What the LipB surface asks of a nanobody

The target is LipB, a lipoyl(octanoyl) transferase from Alphaproteobacteria, and the chain shown may be one domain of it.

Target sequence: MFWPAAGSAPVEWVVAEGLLGYDEAVAEMERRAGLIADGLAPERVWLVEHPPLYTAGTSAKDEDLIAPERFPVHRSGRGGQYTYHGPGQRVAYVMLDLKRREPDLRRFVAALEAWLIDTLDAFNVRGERREDRVGVWVRRPEKAPDAEDKIAAIGIRVRRWVSFHGISLNVEPDLAHFSGIVPCG

Starting nanobody, numbered like the target straight along the chain: EVQLAESGGGLVEPGGSLRLSCAASGRTSSIDDMGWGRQAPGKQRELVATIFSDGDTYYVDSVKGRFTISRDNAKNTVYLQMNSLKPEDTAVYYCNAINDRGSGIQLSSWGQGTQVTVSS

The predicted pose of the binder on its target:
């Protein structure tokens, strides 16, 4: 599912330098997704970081935005509610043409989760899927026996069978992970 | 959740026609796009045709000009008129819907499939 049919053009991997503005990123990924849908540009995985900001997904409710003046707020076409982006969080915008693959969004999302789990394993972090929710979690028994943190979020949108938006991964560990062994105690 | 029920498959000679139908039930208000895919023996499922929420359409190149997709939104039903059928059109045809669940990622739903066999 994640990889294209044999003979397909390779996926372009691009790393943005520095912090990228959110509106600029949305405009570029929508432009690229449209070109991909028409067969006029290669598929792309685009690795970025954003300055501090909030985004409001399609399910966002106005009452969930408690401090609207703290960071800029952007409306987004992705599914979900409010979220935060900022330095120390890696965002991968995934623009892949599902017409070139088995066209199953659930399997596509599962493949993204598997890729994230494999990536985390390379850094000796065990990520886990949950059957009832999208994303990747790590267990946090030092906080409580059943505690867990969401280390990666997936917010994919599909238009004309081309994906856009993507995943976010907290590359800088939550400092609370280490504060249980660090001098705040 | 959306359930999809296909009908209209069968055995037909080369050059013949078939009309497939697919009725959606369940949470049909969440459906954006509807369409058809097919899986020939030993092959991966491929998209055949999609009708998007704005009425625009997509067809795979091998069926352009021969197949026509249409949609009756009041009945939550999608149709595939297949004309000038060729032996290479032989496959199980699956109905597809893309659903916006509102609280998360979009999902694709697939039906159980209907067999189309084009053979002399």
């Amino acid at each position: 599912m994640f990889w294209p049919a044999a003979g397909s053009a390779p996926v372009e991997w691009v790393v943005a330098e520095g912090l990228l503005g959110y509106d600029e990123a949305v405009a570029e990924m929508e432009r690229r997704a449209g070109l991909i849908a028409d067969g006029l540009a290669p598929e792309r995985v685009w690795l970025v970081e954003h300055p501090p900001l909030y985004t409001a997904g399609t399910s966002a409710k106005d009452e969930d935005l408690i401090a609207p003046e703290r960071f800029p707020v952007h409306r987004s076409g992705r599914g979900g509610q409010y979220t935060y982006h900022g330095p120390g969080q890696r965002v991968a915008y995934v623009m892949l043409d599902l017409k070139r693959r088995e066209p199953d969004l659930r399997r596509f999302v599962a493949a993204l989760e598997a890729w994230l789990i494999d990536t985390l394993d390379a850094f000796n972090v065990r990520g886990e899927r949950r059957e009832d929710r999208v994303g990747v979690w790590v267990r946090r028994p030092e906080k409580a026996p059943d505690a867990e943190d969401k280390i990666a979020a997936i917010g994919i949108r599909v238009r004309r069978w081309v994906s856009f938006h993507g995943i976010s991964l907290n590359v800088e560990p939550d400092l609370a992970h280490f504060s249980g062994i660090v001098p705040c105690g | 959740e959306v359930q999809l029920a296909e009908s209209g498959g069968g055995l037909v000679e080369p050059g013949g026609s078939l009309r497939l139908s697919c009725a959606a039930s369940g949470r049909t208000s969440s459906i954006d796009d509807m369409g058809w895919g097919r899986q020939a023996p030993g092959k991966q499922r491929e998209l055949v045709a999609t009708i998007f929420s704005d009425g625009d359409t997509y067809y795979v190149d091998s069926v352009k000009g021969r197949f026509t997709i249409s949609r009756d939104n009041a009945k939550n039903t999608v149709y595939l008129q297949m004309n000038s059928l060729k032996p290479e059109d032989t496959a199980v045809y699956y109905c597809n819907a893309i659903n916006d669940r509102g609280s998360g990622i979009q999902l694709s739903s697939w039906g159980q499939g209907t067999q189309v066999t084009v053979s002399s």

Every structure and every binding effect described here is a model's prediction, not a laboratory finding.

The first variant is T50H + S108R. Thr50, in the binder's CDR2, hydrogen-bonds to the target's Trp161 and packs against it. Ser108, late in CDR3, packs on the target's Leu105 and its side chain hydrogen-bonds to that residue's backbone. Owing to T50H + S108R, the complex weakens greatly, by the model's estimate. No trustworthy placement of the two proteins emerges, so there are no new contacts to read. Arginine is much larger than serine and may not fit where Ser108 sits. The starting design remains the current lead.

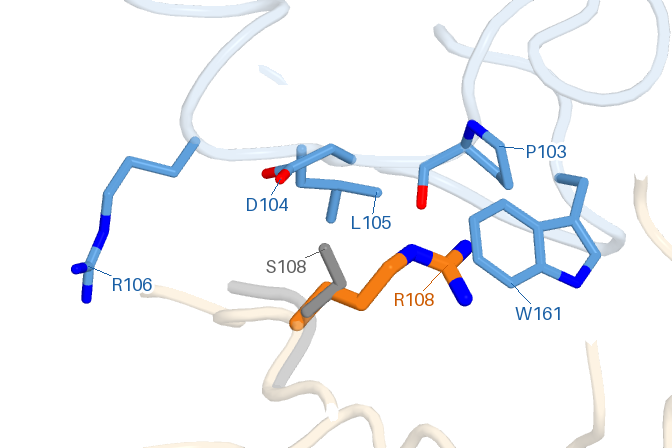
Close-up of S108R laid onto the earlier pose, old side chain gray and new one orange, with the target's Pro103, Leu105 and Arg106 in blue. Here and below, any dashes link polar atoms that lie close in one sampled model; the text goes by what most predictions agree on, which may be fewer bonds.

Next comes F52R + I105R, again on the starting design. Phe52, in CDR2, packs on the target's Arg160 and Trp161. Ile105, in CDR3, packs on the target's Val134. We check F52R + I105R in silico, and it looks like a severe binder downgrade. Once more the model cannot settle how the partners sit together. A likely reason is charge: one new arginine would face the target's Arg160, and the other puts a charge where a greasy side chain met a valine. The lead is unchanged.

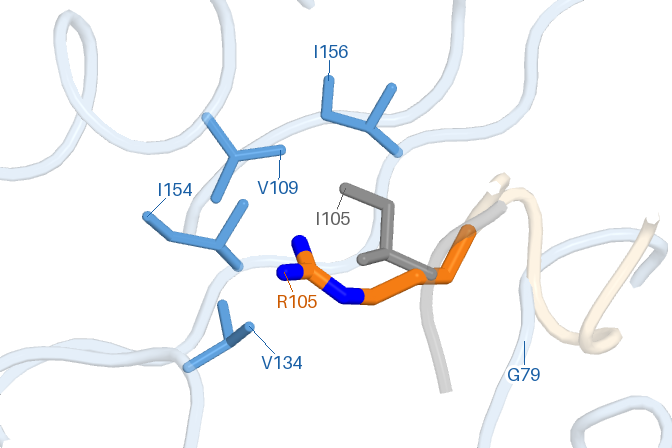
Close-up of I105R laid onto the earlier pose, with the target's Val109, Val134 and Ile154.

Staying in CDR3, we take I105V + Q106M. Ile105 is the residue on Val134. Its neighbor Gln106 packs on the target's Arg157, and its side chain hydrogen-bonds to the backbone of Val158. Adding I105V + Q106M to the binder should make binding much weaker, according to the model. The docking is too uncertain to list contacts. Methionine cannot replace glutamine's side-chain hydrogen bond, which may be part of the problem, though the pair doesn't tell us which swap matters more. The starting design still leads.

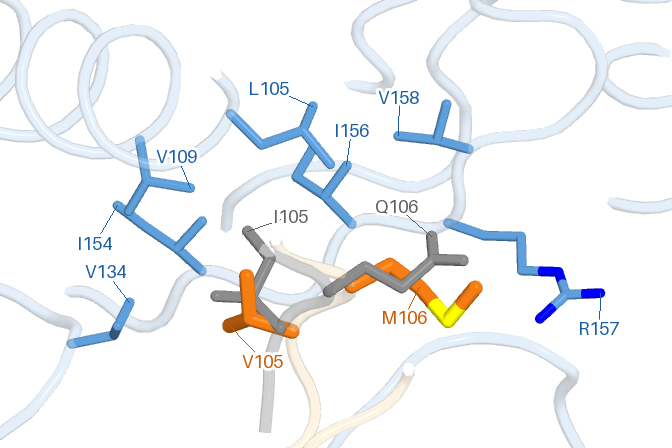
Close-up of I105V and Q106M, with the target's Val134, Arg157 and Val158.

Now G102K + S108Y. Gly102, in CDR3, uses its backbone to hydrogen-bond to the target's Ser59. Ser108 holds its place at Leu105, as before. With G102K + S108Y in place, the target is engaged far worse than by the current lead, in the model's view. Again, no dependable arrangement comes out. Tyrosine, like the arginine tried earlier at 108, is far bulkier than serine, so crowding is a reasonable guess. We keep the starting design.

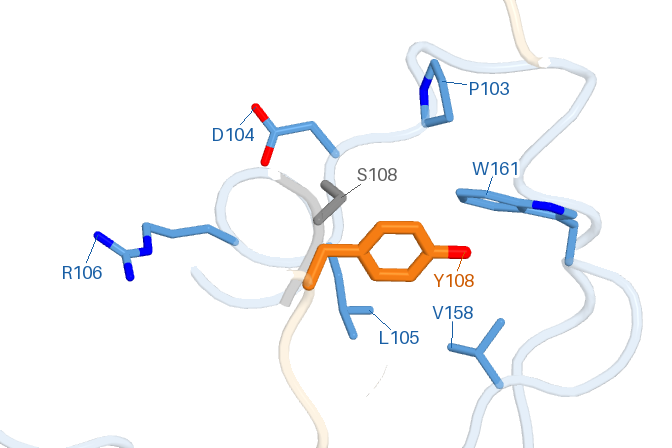
Close-up of S108Y, with the target's Leu105, Arg106 and Trp161.

The next variant, N99T + S103D, stays in CDR3. Asn99 has no lasting contact with the target, and Ser103 only grazes the target's Ser59. The N99T + S103D variant's grip on the target is predicted to be tighter than before. Asp103 now hydrogen-bonds to Ser59 through its backbone, while Thr99 still touches nothing steadily. Elsewhere, the binder's Phe52 and Asn96 lose their packing on Trp161. The contacts pull both ways, so they don't really explain the gain, and we can't say which swap earns it. Both are carried forward in a new lead.

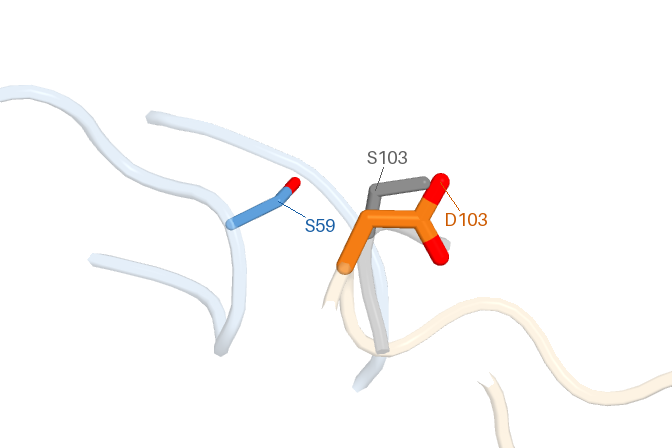
Close-up of S103D, the old binder laid onto the new pose, with the target's Ser59.

On that lead we try Y58Q + G104L. Tyr58, in CDR2, packs on the target's Lys99. Gly104, in CDR3, makes only light contact with the target's Thr58, Gly79 and Arg157. According to the prediction, the Y58Q + G104L variant binds the target far worse than the current lead. The model gives no pose worth reading. Glutamine lacks the aromatic ring that lies on Lys99, and leucine adds bulk where glycine had none; either could hurt. The lead stays put.

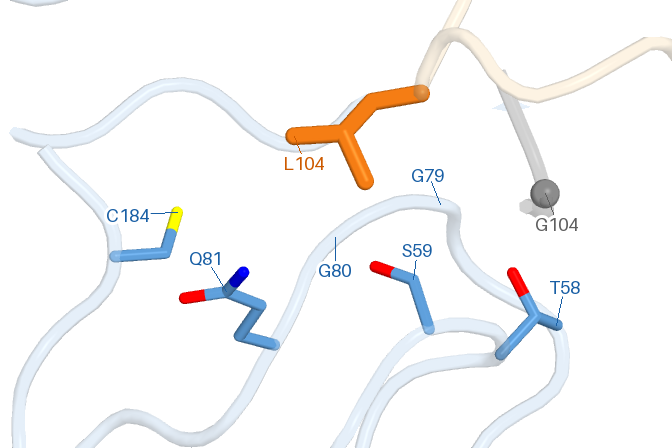
Close-up of G104L laid onto the earlier pose, with the target's Thr58, Gly79 and Gly80.

Back to CDR2 with F52Y, joined by S109A at the end of CDR3. Phe52 now packs only on Arg160, and Ser109 has no steady contact. Owing to F52Y + S109A, the complex strengthens, at least on the computer. Tyr52 still packs on Arg160, and Ala109 still touches nothing steadily. Gly104's backbone gains a hydrogen bond to Thr58, while Thr50 loses both its hydrogen bond to and its packing on Trp161. Tyrosine keeps the aromatic ring and adds a polar hydroxyl, which may suit a spot beside an arginine, but the pair leaves the credit open. Both swaps join the lead.

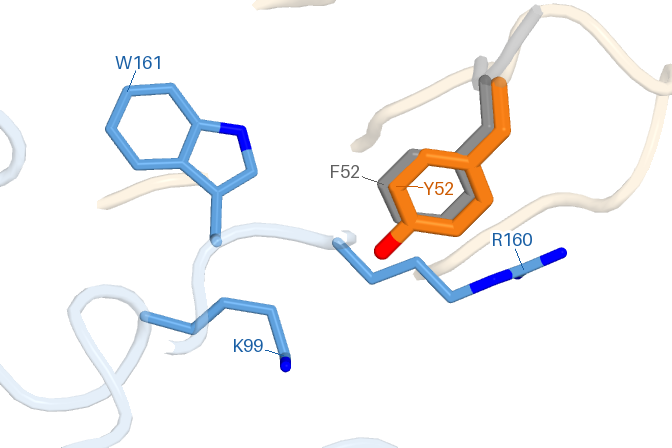
Close-up of F52Y, with the target's Lys99, Arg160 and Trp161.

Here is T50Y + I98W, which adds two large aromatics. Thr50 is now just grazing Trp161. Ile98, in CDR3, packs on the target's Leu105 and Trp161. We check T50Y + I98W in silico, and it looks like a severe binder downgrade. Yet Tyr50 now packs on Trp161, Trp98 covers Leu105, Val158 and Trp161, and the binder's Asn96 packs on Trp161 too. What goes missing is Ser108's hydrogen bond to the Leu105 backbone. That loss may contribute, but the contacts alone don't account for so large a drop. The lead holds.

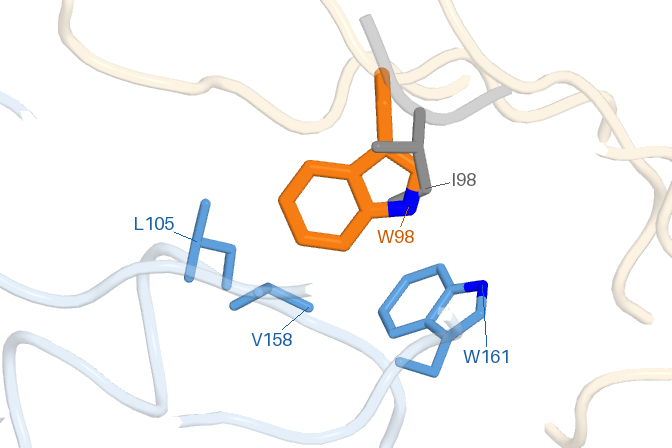
Close-up of I98W, with the target's Leu105, Val158 and Trp161.

Let's move to Y58D + D100W. Tyr58 packs on Lys99, and Asp100, in CDR3, forms a salt bridge with Arg157. Adding Y58D + D100W to the binder should make binding weaker, as modelled. Asp58 finds a salt bridge with Arg160, and Trp100 packs on Arg157. In exchange, the packing on Lys99 and the Asp100 salt bridge are gone, along with Asp56's packing on Arg160, Gly104's hydrogen bond to Thr58 and Gln106's packing on Arg157. Tryptophan carries no charge to pair with an arginine, so that trade probably costs something. The lead is unchanged.

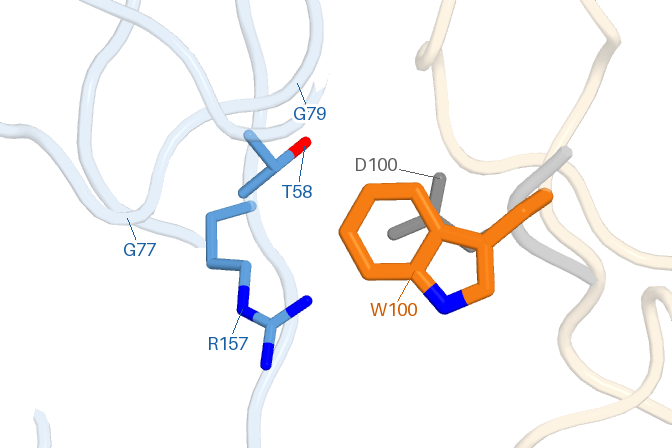
Close-up of D100W, the old binder laid onto the new pose, with the target's Gly79 and Arg157.

The next variant is D103S + Q106H, which returns position 103 to serine. Asp103 has its backbone hydrogen bond to Ser59. Gln106 packs on Arg157 and Val158 and hydrogen-bonds to Val158's backbone. With D103S + Q106H in place, the model has the target engaged worse than by the current lead. Ser103 merely brushes Gly79 and Gly80, and His106 hydrogen-bonds to Arg157 instead. Ile105 regains Val134, but Asp100 loses its salt bridge with Arg157 and Gly104 its bond to Thr58. Losing that charge pair is a plausible cost. We move on with the same lead.

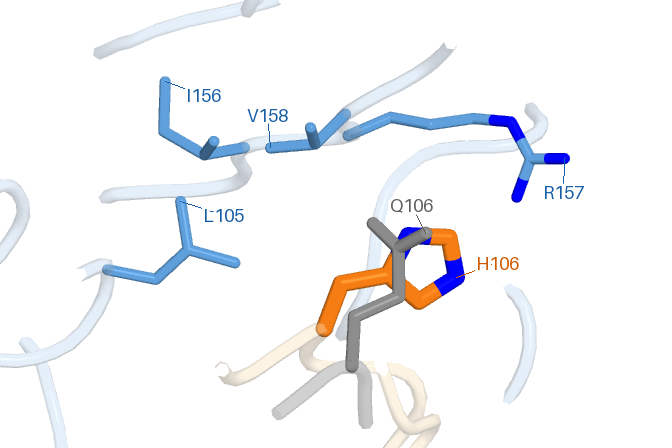
Close-up of Q106H, with the target's Leu105, Arg157 and Val158.

Now two CDR2 swaps, Y52Q + D54Y. Tyr52 packs on Arg160, and Asp54 makes a salt bridge with the same arginine. The Y52Q + D54Y variant's grip on the target is predicted to be looser than before. The whole pose shifts. Gln52 packs on the target's Arg159, and Tyr54 has no steady contact. The binder's Asp32 and Asp33 pick up salt bridges with Arg157 and Arg159, but Asp56 lets go of Arg160 and Leu47 leaves Pro103. Removing a negative charge and an aromatic ring from beside Arg160 may be what unsettles the fit. Neither swap is kept.

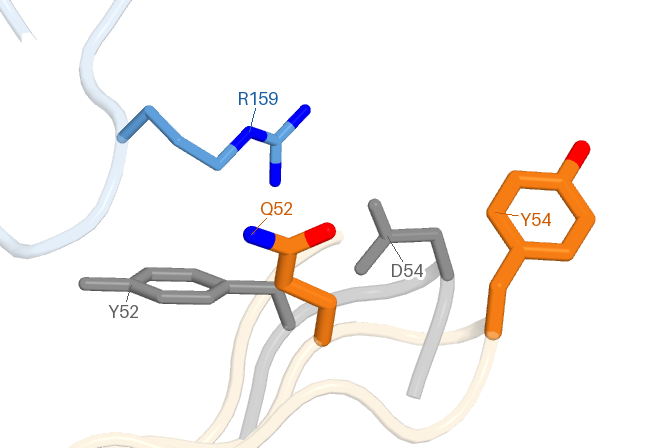
Close-up of Y52Q and D54Y, the old binder laid onto the new pose, with the target's Arg159.

We return to the CDR3 tip with D103L + G104L. The backbones of Asp103 and Gly104 hydrogen-bond to Ser59 and Thr58. According to the prediction, the D103L + G104L variant binds the target worse than the current lead. Leu103 pairs backbone to backbone with Gly80, and Leu104 only skims Gly79, Gly80 and Ile154. Asn96 gains Trp161 and Ile105 gains Val134, but the salt bridge between Asp100 and Arg157 breaks. Two bulky side chains may force this stretch out of its earlier position. The lead remains.

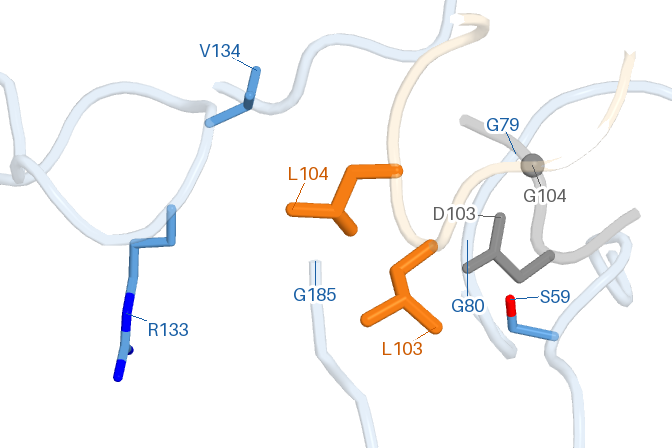
Close-up of D103L and G104L, the old binder laid onto the new pose, with the target's Ser59, Gly79 and Gly80.

In CDR2 again, we have T50N + Y58N. Thr50 has slight contact with Trp161, and Tyr58 packs on Lys99. Owing to T50N + Y58N, the complex weakens greatly in the model. There is no reliable pose, hence no contacts to compare. Asparagine at 58 is smaller than tyrosine and has no ring to lay on Lys99, a likely handicap. Both swaps are dropped.

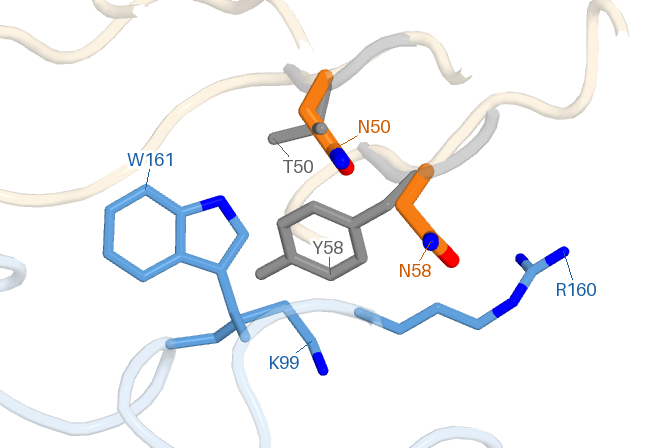
Close-up of T50N and Y58N laid onto the earlier pose, with the target's Lys99, Arg160 and Trp161.

Then N96D + Q106R, both in CDR3. Asn96 lightly touches Trp161, while Gln106 packs on Arg157 and Val158 and bonds to Val158's backbone. We check N96D + Q106R in silico, and it looks like a binder downgrade, a big one. The placement falls apart. An arginine at 106 would bring positive charge up to Arg157, so repulsion is a fair suspicion. The lead is as it was.

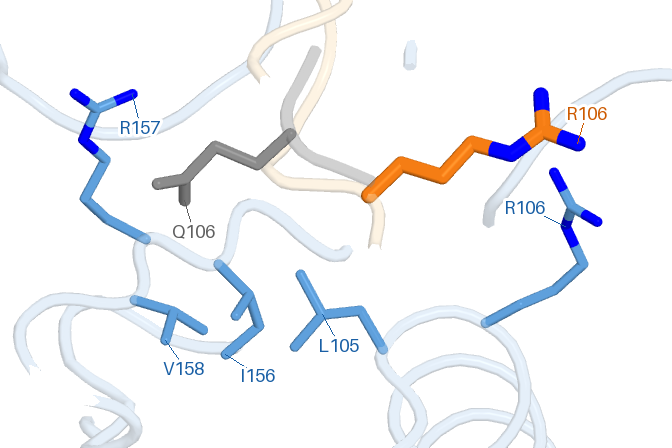
Close-up of Q106R laid onto the earlier pose, with the target's Ile156, Arg157 and Val158.

What about Y52W + S108Y? Tyr52 packs on Arg160, and Ser108 has its side-chain hydrogen bond and packing at Leu105. Adding Y52W + S108Y to the binder should make binding much weaker, the model says. Here too the geometry can't be trusted. Both new side chains are larger than the old ones, and lack of room is the simplest guess. We stay with the same lead.

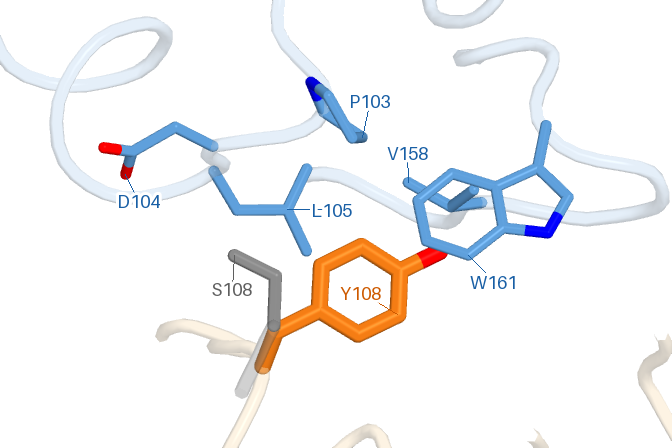
Close-up of S108Y, with the target's Leu105, Val158 and Trp161.

Consider R101E + I105L, in CDR3. Arg101 touches nothing steadily, and in this lead neither does Ile105. With R101E + I105L in place, the target is engaged better than by the previous lead, on the model's reckoning. Leu105 packs on Val134, and the binder's Leu107 gains packing on Leu105 and Arg106 of the target. Glu101 remains without steady contact. Some bonds go: those of Asp103 to Ser59 and Gly104 to Thr58, plus Gln106's packing on Val158. The added greasy contact probably helps, though R101E came along and may matter too. Both swaps enter the lead.

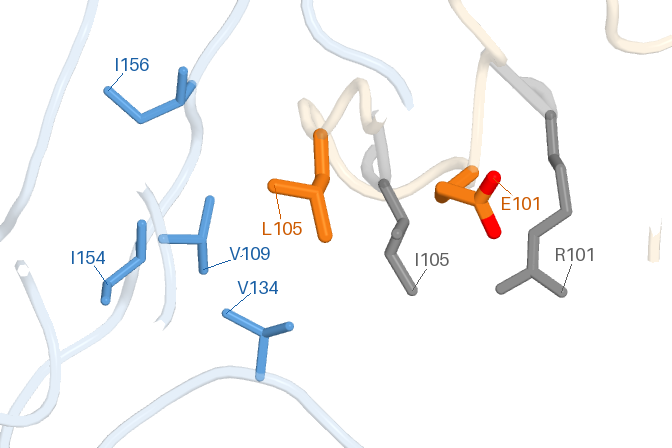
Close-up of R101E and I105L, the old binder laid onto the new pose, with the target's Val109, Val134 and Ile154.

On this lead we try D103S + L105I. Asp103 now has only slight contact with Arg78, Gly79 and Gly80, and Leu105 packs on Val134. The D103S + L105I variant's grip on the target is predicted to be looser than before. Ser103 grazes Ser59 and Gly80, Ile105 loses Val134, and Leu107 loses its packing on the target's Leu105. Isoleucine is just as greasy as leucine but shaped differently, so shape may count here. The lead keeps Asp103 and Leu105.

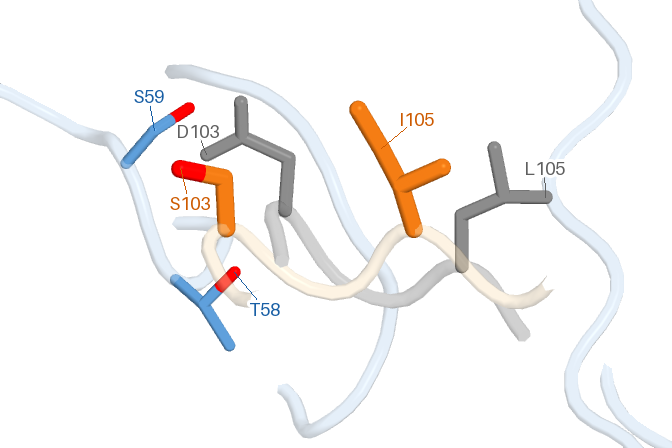
Close-up of D103S and L105I, the old binder laid onto the new pose, with the target's Thr58 and Ser59.

Then I98T + L107W. Ile98 packs on Leu105, Val158 and Trp161, and Leu107 on Leu105, Arg106 and Val109. According to the prediction, the I98T + L107W variant binds the target far worse than the current lead. Thr98 keeps only Trp161. Trp107 holds all of its predecessor's contacts and adds Val134. The smaller, more polar threonine gives up greasy contact, a possible cause, but the contacts don't fully explain the size of the fall. The lead stands.

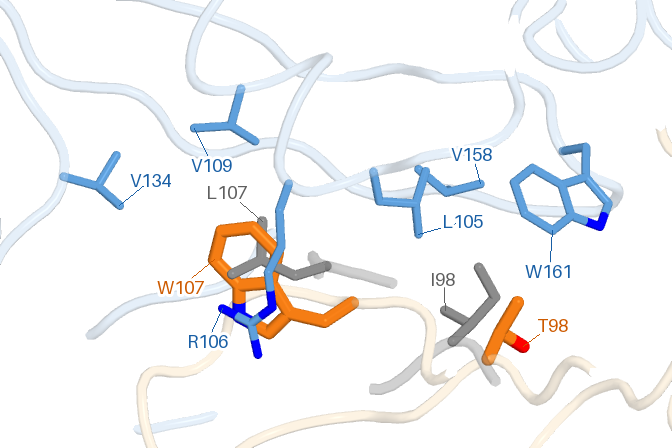
Close-up of I98T and L107W, with the target's Leu105, Val109, Val134 and Trp161.

So the best design overall is the starting nanobody with F52Y + N99T + R101E + S103D + I105L + S109A. It is predicted to bind far better than the start, with moderate confidence in its interface.

Final sequence: EVQLAESGGGLVEPGGSLRLSCAASGRTSSIDDMGWGRQAPGKQRELVATIYSDGDTYYVDSVKGRFTISRDNAKNTVYLQMNSLKPEDTAVYYCNAITDEGDGLQLSAWGQGTQVTVSS

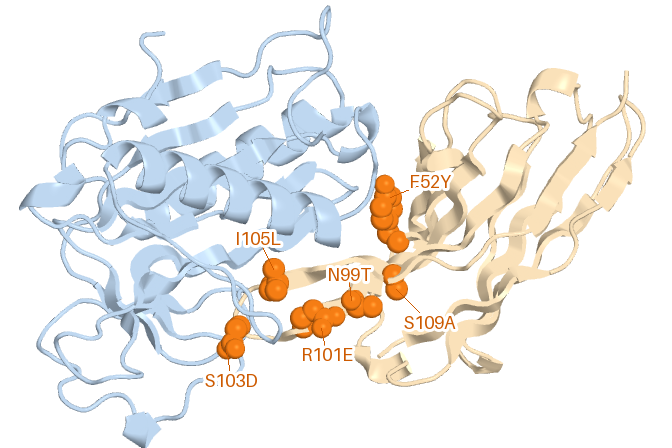
The whole final complex, target pale blue and binder pale orange, with the side chains that differ from the start as orange spheres.

What does this target want from a binder? The predictions favor matching its positive patch with negative charge and aromatic rings. Asp100 pairs with Arg157, and Asp56 with Arg160. Tyr52 lies on Arg160 and Tyr58 on Lys99; every replacement tried for that Tyr58 scored worse, always alongside another swap. Avoid arginine at 52 or 106, where it would meet like charge.

The greasy patch favors medium-sized side chains: Ile98 toward Leu105, Val158 and Trp161, Leu105 on Val134, and Leu107 on Leu105, Arg106 and Val109. Tryptophan at 98 or 107 came with large predicted losses, even where contacts increased.

Other places call for small or polar residues. Ser108 bonds to the Leu105 backbone, and arginine and tyrosine both did badly there. Gln106 bonds to the Val158 backbone, and methionine, histidine and arginine all fell short. Thr50 bonds to Trp161, and Gly104 is best left as glycine. Leu47 and Trp110, which pack on Pro103, were never changed, so their importance is only inferred. Since every variant carried two swaps, treat each of these lessons as a strong hint, not a proof.